# A nanobody against the Obg domain, substitution by substitution

A phenylalanine stood out on the target's surface, an aromatic ring on a strand among largely polar and charged neighbors. The target was the Obg domain of the GTPase Obg from Halorhodospira halophila, and the binder was a nanobody. All structures and binding changes described here were predicted by computation, not observed in experiments.

Target sequence: MRFVDEVTFVVRAGDGGDGCVHFRREKYVPRGGPDGGDGGRGGSVYLEGDEGLNTLVDYRHDRFFSAESGEAGGGRQCTGRSGVDRILPVPVGTLVMDEGTGEVIGDVTRDGERLLVAAGGRGGLGNLHFKSSTNRAPRQSTEGTAGESRELRLELQLL

Starting nanobody: QVKLQESGGGLVQPGGSLRLSCASSVPISSFQLMGWYRQAPGKQRELVAGIVGSDLTFYADSVKGRFTISRDDAKNTVFLQMNSLTTEDTAVYYCNAEVYRGGQPYKYWGQGTQVTVSS

Here is the predicted structure of the unmutated complex.
Amino acid sequence: MRFVDEVTFVVRAGDGGDGCVHFRREKYVPRGGPDGGDGGRGGSVYLEGDEGLNTLVDYRHDRFFSAESGEAGGGRQCTGRSGVDRILPVPVGTLVMDEGTGEVIGDVTRDGERLLVAAGGRGGLGNLHFKSSTNRAPRQSTEGTAGESRELRLELQLL
Amino acid sequence: QVKLQESGGGLVQPGGSLRLSCASSVPISSFQLMGWYRQAPGKQRELVAGIVGSDLTFYADSVKGRFTISRDDAKNTVFLQMNSLTTEDTAVYYCNAEVYRGGQPYKYWGQGTQVTVSS
């Protein structure tokens, strides 16, 4: 007898961290050169096939899962730490769809197979990246980008 | 350190409306999810609604079309507008927030606010 097990839940990847505006302290110079570091990457959300699982029941109670955001950049060219990825175990044979668009994202067919379902955001650029011959002490940086958010529909087909 | 405080519960007649509020002691932008759960006597706590970022929302099937979740970052507050209430909506409603950090989820809960729908 064939069974269909189905759930919906939301995933949110981590945001990228912001770039930093920072300047070195230099004796006798009112404004030192730029040394602001970049933000870290946001963590991504993956589904991973697990042959030991045969239902989606763990996803009926908790309907939201996220990955860690990256940290902002710091002075002295310190890059922010990238966020930790989130790995969500699912049964082998799970079909994954974007509930909002109706598109198939993928099909998890093997034990240990990872399917990316939400990409982490990019880290922002620190002010060091904006130094030029005409802008030797830039006061600009960029923000990290948002991580992806998706509502997923998962379908498990058992034969 | 993180405190969530619900308000706006009370007694309402069937067909009526209530608006719940959840105030956060920290900026709500620091969370990846804000949401509402409810628990009726003798039942398991169940999801009601969630909001991710400024515009991705999701709802339990039993409340779709009647309830609306929203957020106001300037006020550090999340709202649940509940319309067309029925006796089945009677429960303690809990505000929830979540952030994933250091490889694990941190979940925060308010103390709950009672909603009673009765003639």

Numbering runs sequentially along each chain, without an antibody scheme. The phenylalanine, target F64, met all three of the binder's CDR loops. Each variant was made from, and compared with, the best design so far, called the reference. Substitutions were always in the binder.

## 1. Q32->N, Y100->R and G102->R

In CDR1, Q32 touched target F64 and hydrogen-bonded to S66 and the A67 backbone. In CDR3, Y100 lay against target S66, A67, E68 and R86, while G102's backbone bonded to E68. Against the starting design, the variant's predicted hold was far looser. No reliable pose emerged, so no single substitution could be blamed.

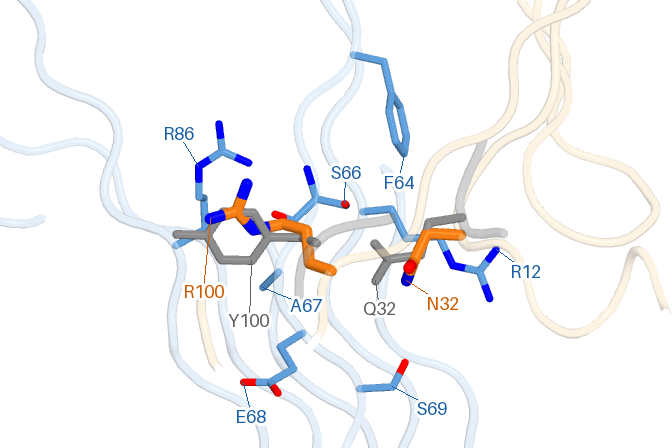
Y100->R and Q32->N near target F64, S66, A67 and R86, with old side chains gray, new ones orange and target residues blue. Throughout, dashed lines are the polar contacts of just the one model drawn; the discussion ignores those that don't recur across predictions.

## 2. F58->Q, Y100->R and K107->H

F58 in CDR2 rested on target V10 and R63, Y100 covered the S66 to E68 stretch, and K107 in CDR3 formed a salt bridge with target D62. The variant was predicted to bind much worse. Its placement was uncertain, leaving the loss of rings and changes of charge as untested explanations.

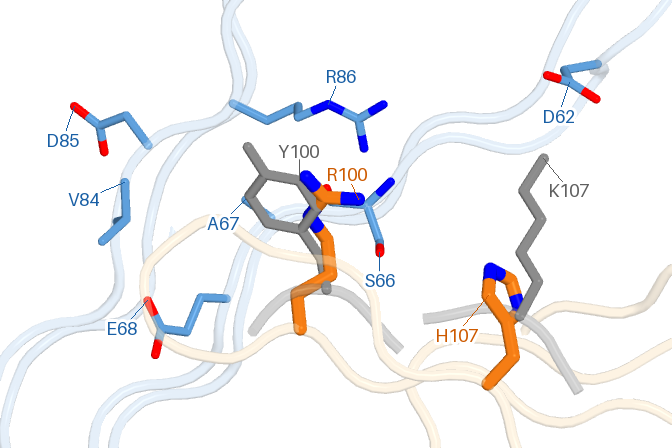
Y100->R and K107->H near target D62, S66, E68 and R86.

## 3. Y100->F

This removed only the hydroxyl from the tyrosine lying against target S66, A67, E68 and R86. The computed verdict was unfavorable. F100 kept those neighbors and added V84, but binder Q32 and V52 lost target F64. A wholly nonpolar ring may have suited this polar patch less well.

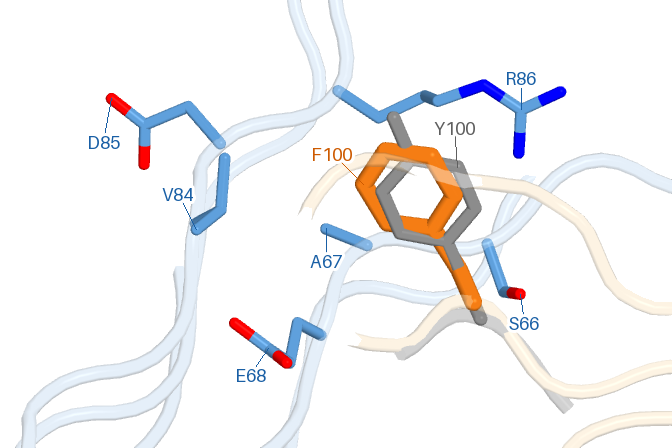
Y100->F beside target S66, A67, E68, V84 and R86.

## 4. V52->I, F58->N and Y100->W

V52 in CDR2 touched target R12 and F64, F58 touched V10 and R63, and Y100 spanned S66 to E68 and R86. In the model, the variant engaged the target less strongly than the reference. I52 kept its partners, N58 traded R63 for F64, and W100 reached V84 and hydrogen-bonded to S66. Binder Q32 lost its own S66 bond, perhaps displaced by the larger ring.

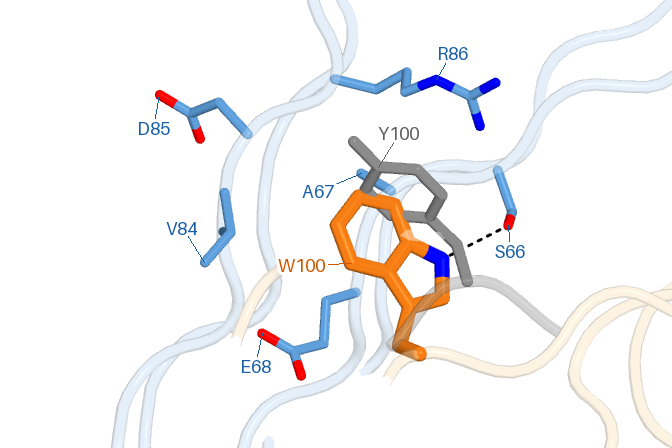
Y100->W beside target S66, A67, E68, V84 and R86.

## 5. V52->N and R101->L

V52 sat against target R12 and F64, while R101 in CDR3 only grazed target E68. The predicted hold was far looser than the reference's. The binder shifted, with N52 hydrogen-bonding to target D15 and L101 finding no lasting partner. An amide probably replaced valine's nonpolar surface poorly, though the substitutions were not separated.

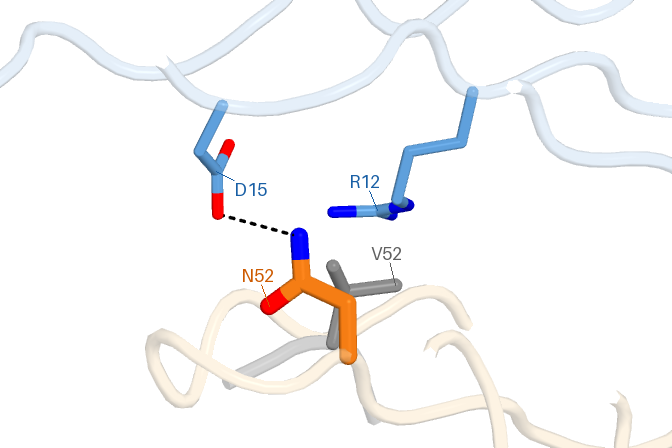
V52->N with target R12 and D15, the old binder overlaid on the new pose.

## 6. Y100->R

The tyrosine against target S66, A67, E68 and R86 became a long, flexible, positively charged residue. The variant was predicted to bind better and became the reference. R100 hydrogen-bonded to the S66 backbone and lay along A67 and E68, despite the like charge of R86 nearby. Binder Q32 gained a backbone bond to target R12, and binder G103 one to E68. Flexibility may have let the loops settle closer. The losses in variants 1 and 2 therefore seemed to stem from the accompanying substitutions.

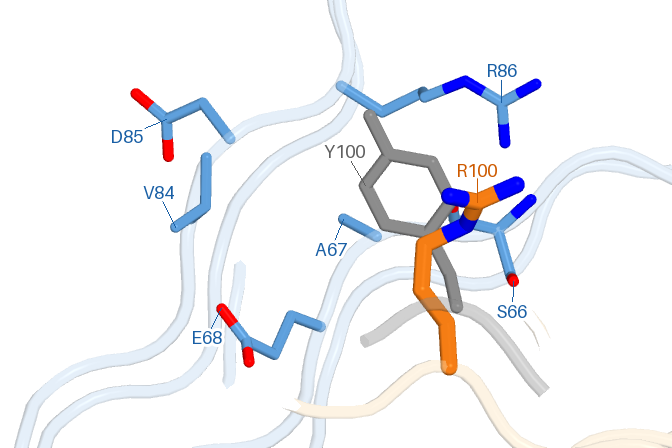
Y100->R beside target S66, A67, E68 and R86.

## 7. L33->M, R101->K and G102->R

L33 in CDR1 touched target F64, R101 now formed a salt bridge with target E71, and G102's backbone bonded to E68. The computed verdict was favorable, and all three substitutions were carried forward. M33 stayed on F64 and K101 merely brushed E68, while R102 kept the backbone bond and took over the E71 bridge. That bridge may have been better placed, but no substitution could be credited alone.

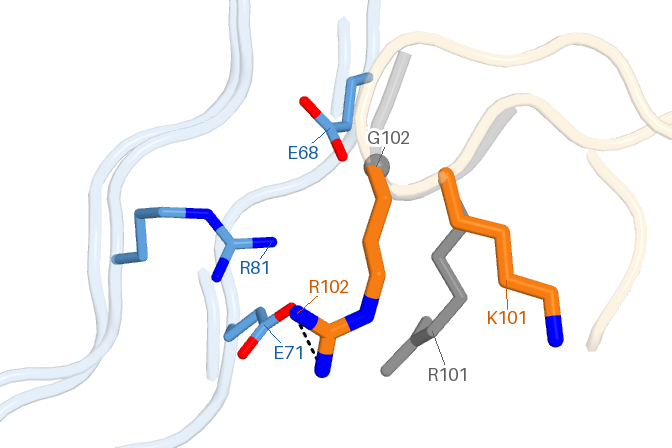
G102->R and R101->K near target E68, E71 and R81.

## 8. F58->W and E98->H

F58 rested on target V10 and R63, and E98 in CDR3 had only marginal contact with target F64. The variant was predicted to engage less strongly than the reference. W58 added F64 and a hydrogen bond to T8, but H98 had no stable partner, and binder R100 lost target S66 and A67. Gains at one edge may have disturbed the fit elsewhere.

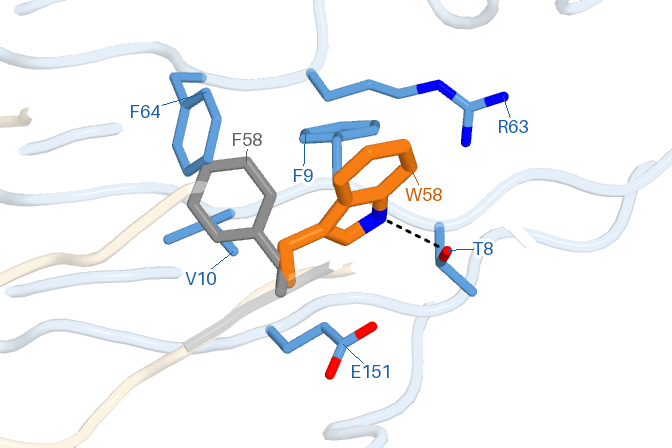
F58->W among target T8, V10, R63 and F64.

## 9. S54->D, F58->Y and K101->E

S54 in CDR2 had no regular partner, F58 touched target V10 and R63, and K101 skimmed target E68. The modelled hold was looser than the reference's. These contacts stayed the same, although binder L56 lost target V10. Added negative charge near target E68 and E71 might have hurt, but the contacts explained little.

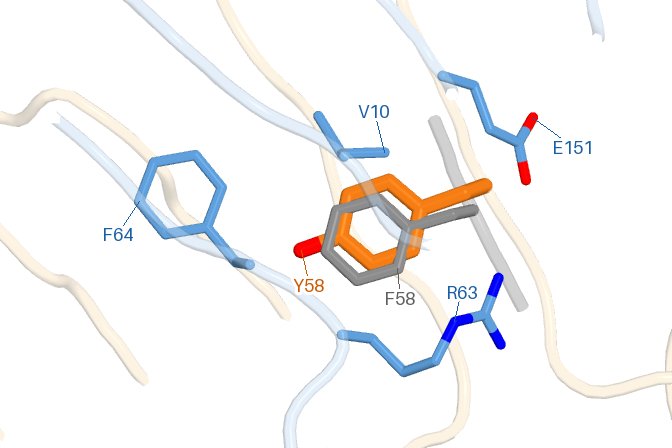
F58->Y beside target V10, R63 and F64.

## 10. E98->Q and G103->N

E98 hardly reached target F64, and G103 in CDR3 bonded through its backbone to target E68. The variant was predicted to bind better, and both substitutions entered the reference. Q98 settled against F64, while N103 kept the backbone bond and reached V84. A neutral amide plausibly suited the aromatic ring better than a carboxylate, though either substitution could have helped. Binder R100 lost its S66 bond and E68 contact, suggesting neither was essential.

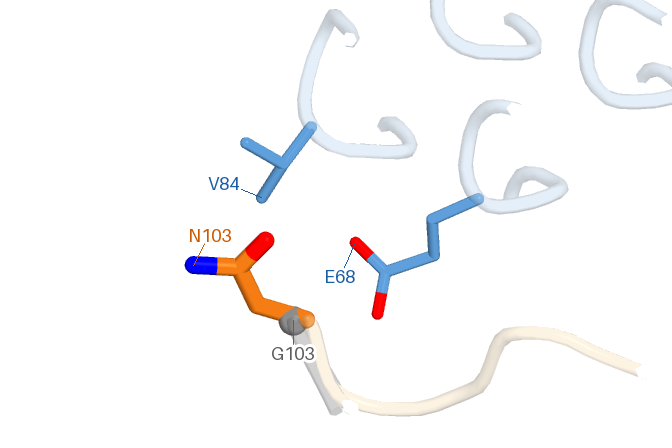
G103->N beside target E68 and V84.

## 11. V52->E, L56->T and N103->M

V52 now touched target V10, R12 and F64, L56 in CDR2 lay on target S149 and R150, and N103 met E68 and V84. The computed verdict was strongly unfavorable. No dependable pose was found. Burying a charge against V10 and F64 was a plausible cause, but remained a guess.

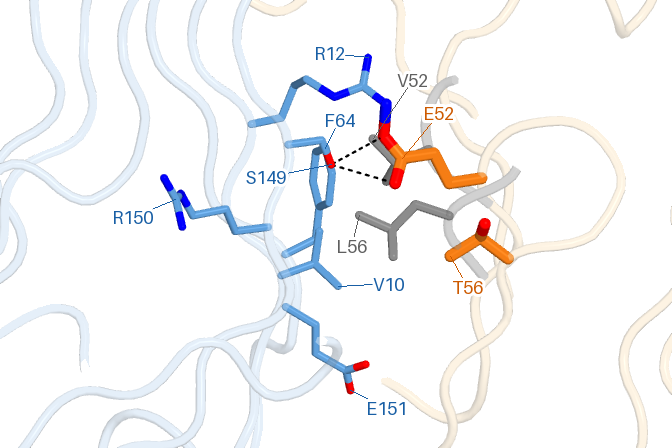
V52->E and L56->T near target V10, R12, F64, S149 and R150.

## 12. R100->H and K107->R

R100 leaned on target A67 and R86, while K107 now scarcely reached target D62. In the prediction, the variant engaged less strongly than the reference. Yet H100 bonded to the S66 backbone and added E68, and R107 formed a salt bridge with D62. The contacts did not explain the loss.

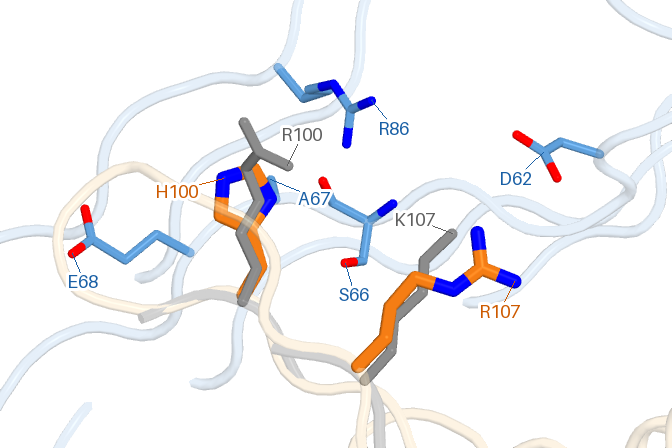
R100->H and K107->R near target D62, S66, E68 and R86.

## 13. R102->N

By now, R102's only steady contact was its backbone bond to target E68. The predicted hold was neither firmer nor looser, and the reference stayed. N102 made the same bond, suggesting that the backbone mattered more here than the charge.

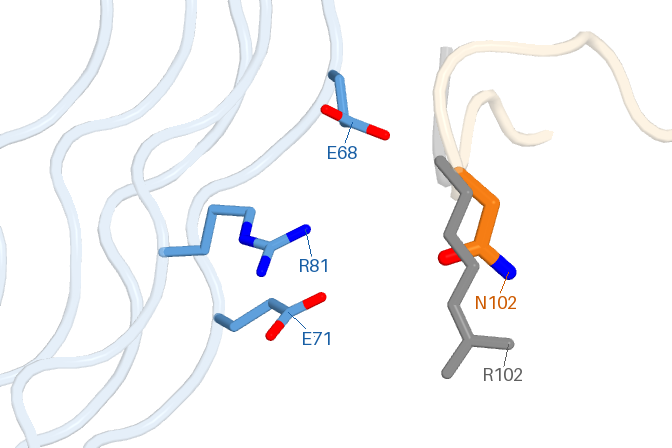
R102->N near target E68, E71 and R81.

## 14. Q32->W and F58->M

Q32 touched target R12 and F64 and hydrogen-bonded to R12, S66 and A67, while F58 covered V10 and R63. The variant was predicted to bind much worse. Both new side chains spread over more of the target, but position 32 lost its hydrogen bonds, and binder R100 left target A67 and R86. Broader contact apparently could not make up for those losses.

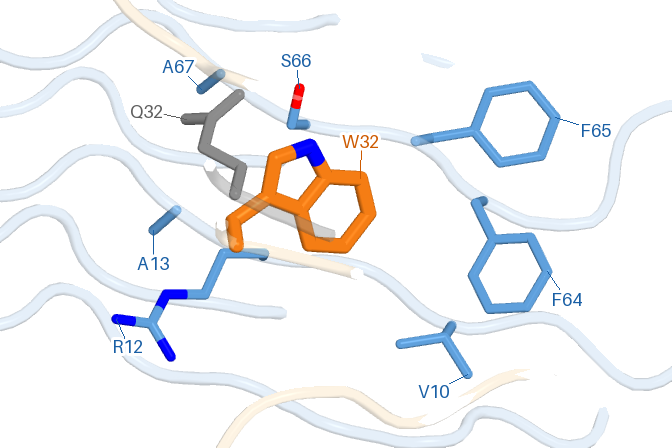
Q32->W among target R12, F64, F65, S66 and A67.

## 15. Q32->L

The glutamine bonded to target R12, S66 and A67 became a nonpolar residue of similar size. The computed verdict was strongly unfavorable. L32 kept its backbone bond to R12 and its contact with F64, but the S66 and A67 bonds vanished and the pose moved. This lone substitution suggested that glutamine's amide anchored the binder. The shorter asparagine of variant 1 may have lacked the reach.

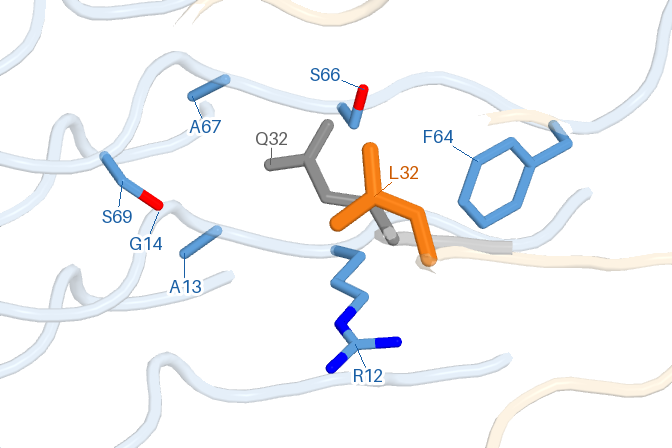
Q32->L among target R12, F64, S66 and A67.

## 16. R100->G

This removed the side chain resting on target A67 and R86. The variant was predicted to engage less strongly than the reference. G100 made a backbone bond with target S69 and binder R102 bridged to E68, but binder N103 lost E68, Q32 lost F64, and V52 lost R12. Arginine's side chain probably helped position the surrounding interface.

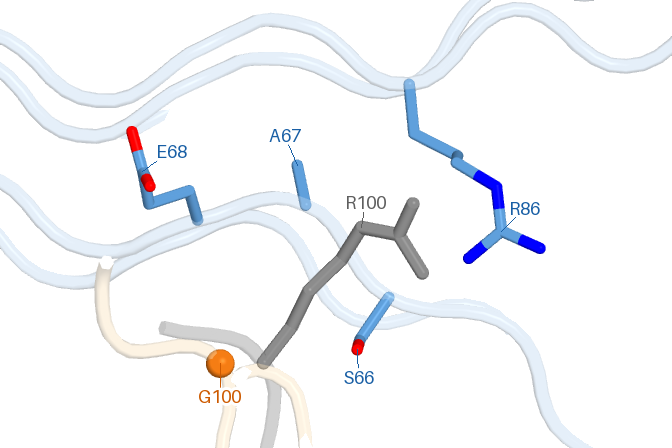
R100->G near target S66, A67, E68 and R86.

## 17. K101->Y

K101 made only glancing contact with target E68. The modelled hold was about as firm as the reference's, so lysine stayed. Y101 was equally peripheral, which likely explained the tolerance.

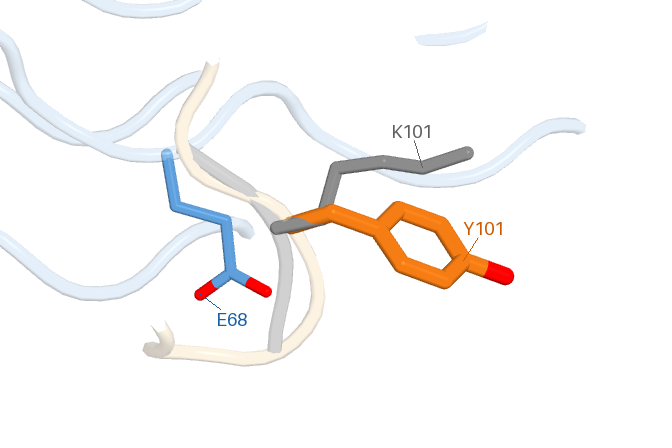
K101->Y near target E68.

## 18. L56->M and F58->G

L56 lay on target S149 and R150, and F58 on target V10 and R63. The variant was predicted to bind much worse. M56 retained leucine's partners, whereas G58 lost touch with the target. The missing ring was the likelier cause, although it was not tested alone.

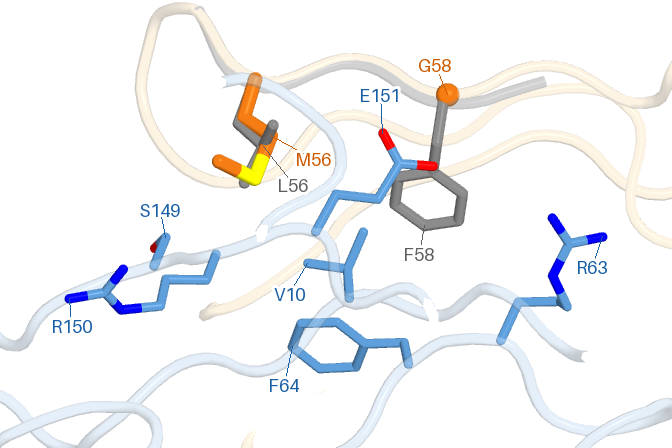
L56->M and F58->G near target V10, R63, S149 and R150.

## The resulting design

Variant 10 was the overall best, carrying L33->M, E98->Q, Y100->R, R101->K, G102->R and G103->N. It was predicted to bind far better than the start, with a confidently modelled interface.

Final nanobody: QVKLQESGGGLVQPGGSLRLSCASSVPISSFQMMGWYRQAPGKQRELVAGIVGSDLTFYADSVKGRFTISRDDAKNTVFLQMNSLTTEDTAVYYCNAQVRKRNQPYKYWGQGTQVTVSS

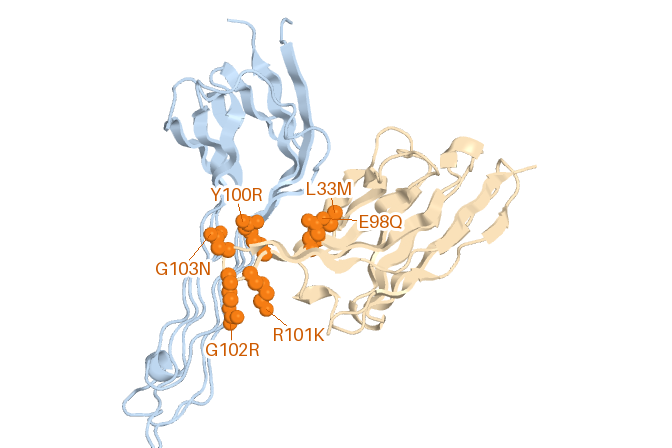
The final complex, with the target pale blue, the binder pale orange and side chains differing from the start as orange spheres.

## What the predictions favored

The predictions favored uncharged side chains around target F64, supplied by binder Q32, M33, V52 and Q98. Glutamine at 32 had the clearest support, with an amide that reached target S66 and the A67 backbone.

Along target V10, R63, S149 and R150, they favored nonpolar CDR2 residues: a small valine at 52, leucine at 56 and phenylalanine at 58. Every variant replacing these fared worse, though always with several substitutions at once.

In CDR3, they favored arginine at 100 over rings or glycine, even beside target R86. Binder positions 102 and 103 held target E68 through their backbones, with N103 also reaching V84. Position 101 tolerated tyrosine, and 102 asparagine.

The changes to avoid were removing the amide at 32 and, less certainly, putting polar residues at 52, altering the ring at 58 or adding acidic residues near target E68. Extra contacts alone did not improve predicted binding, especially when they came at the cost of binder Q32's hydrogen bonds.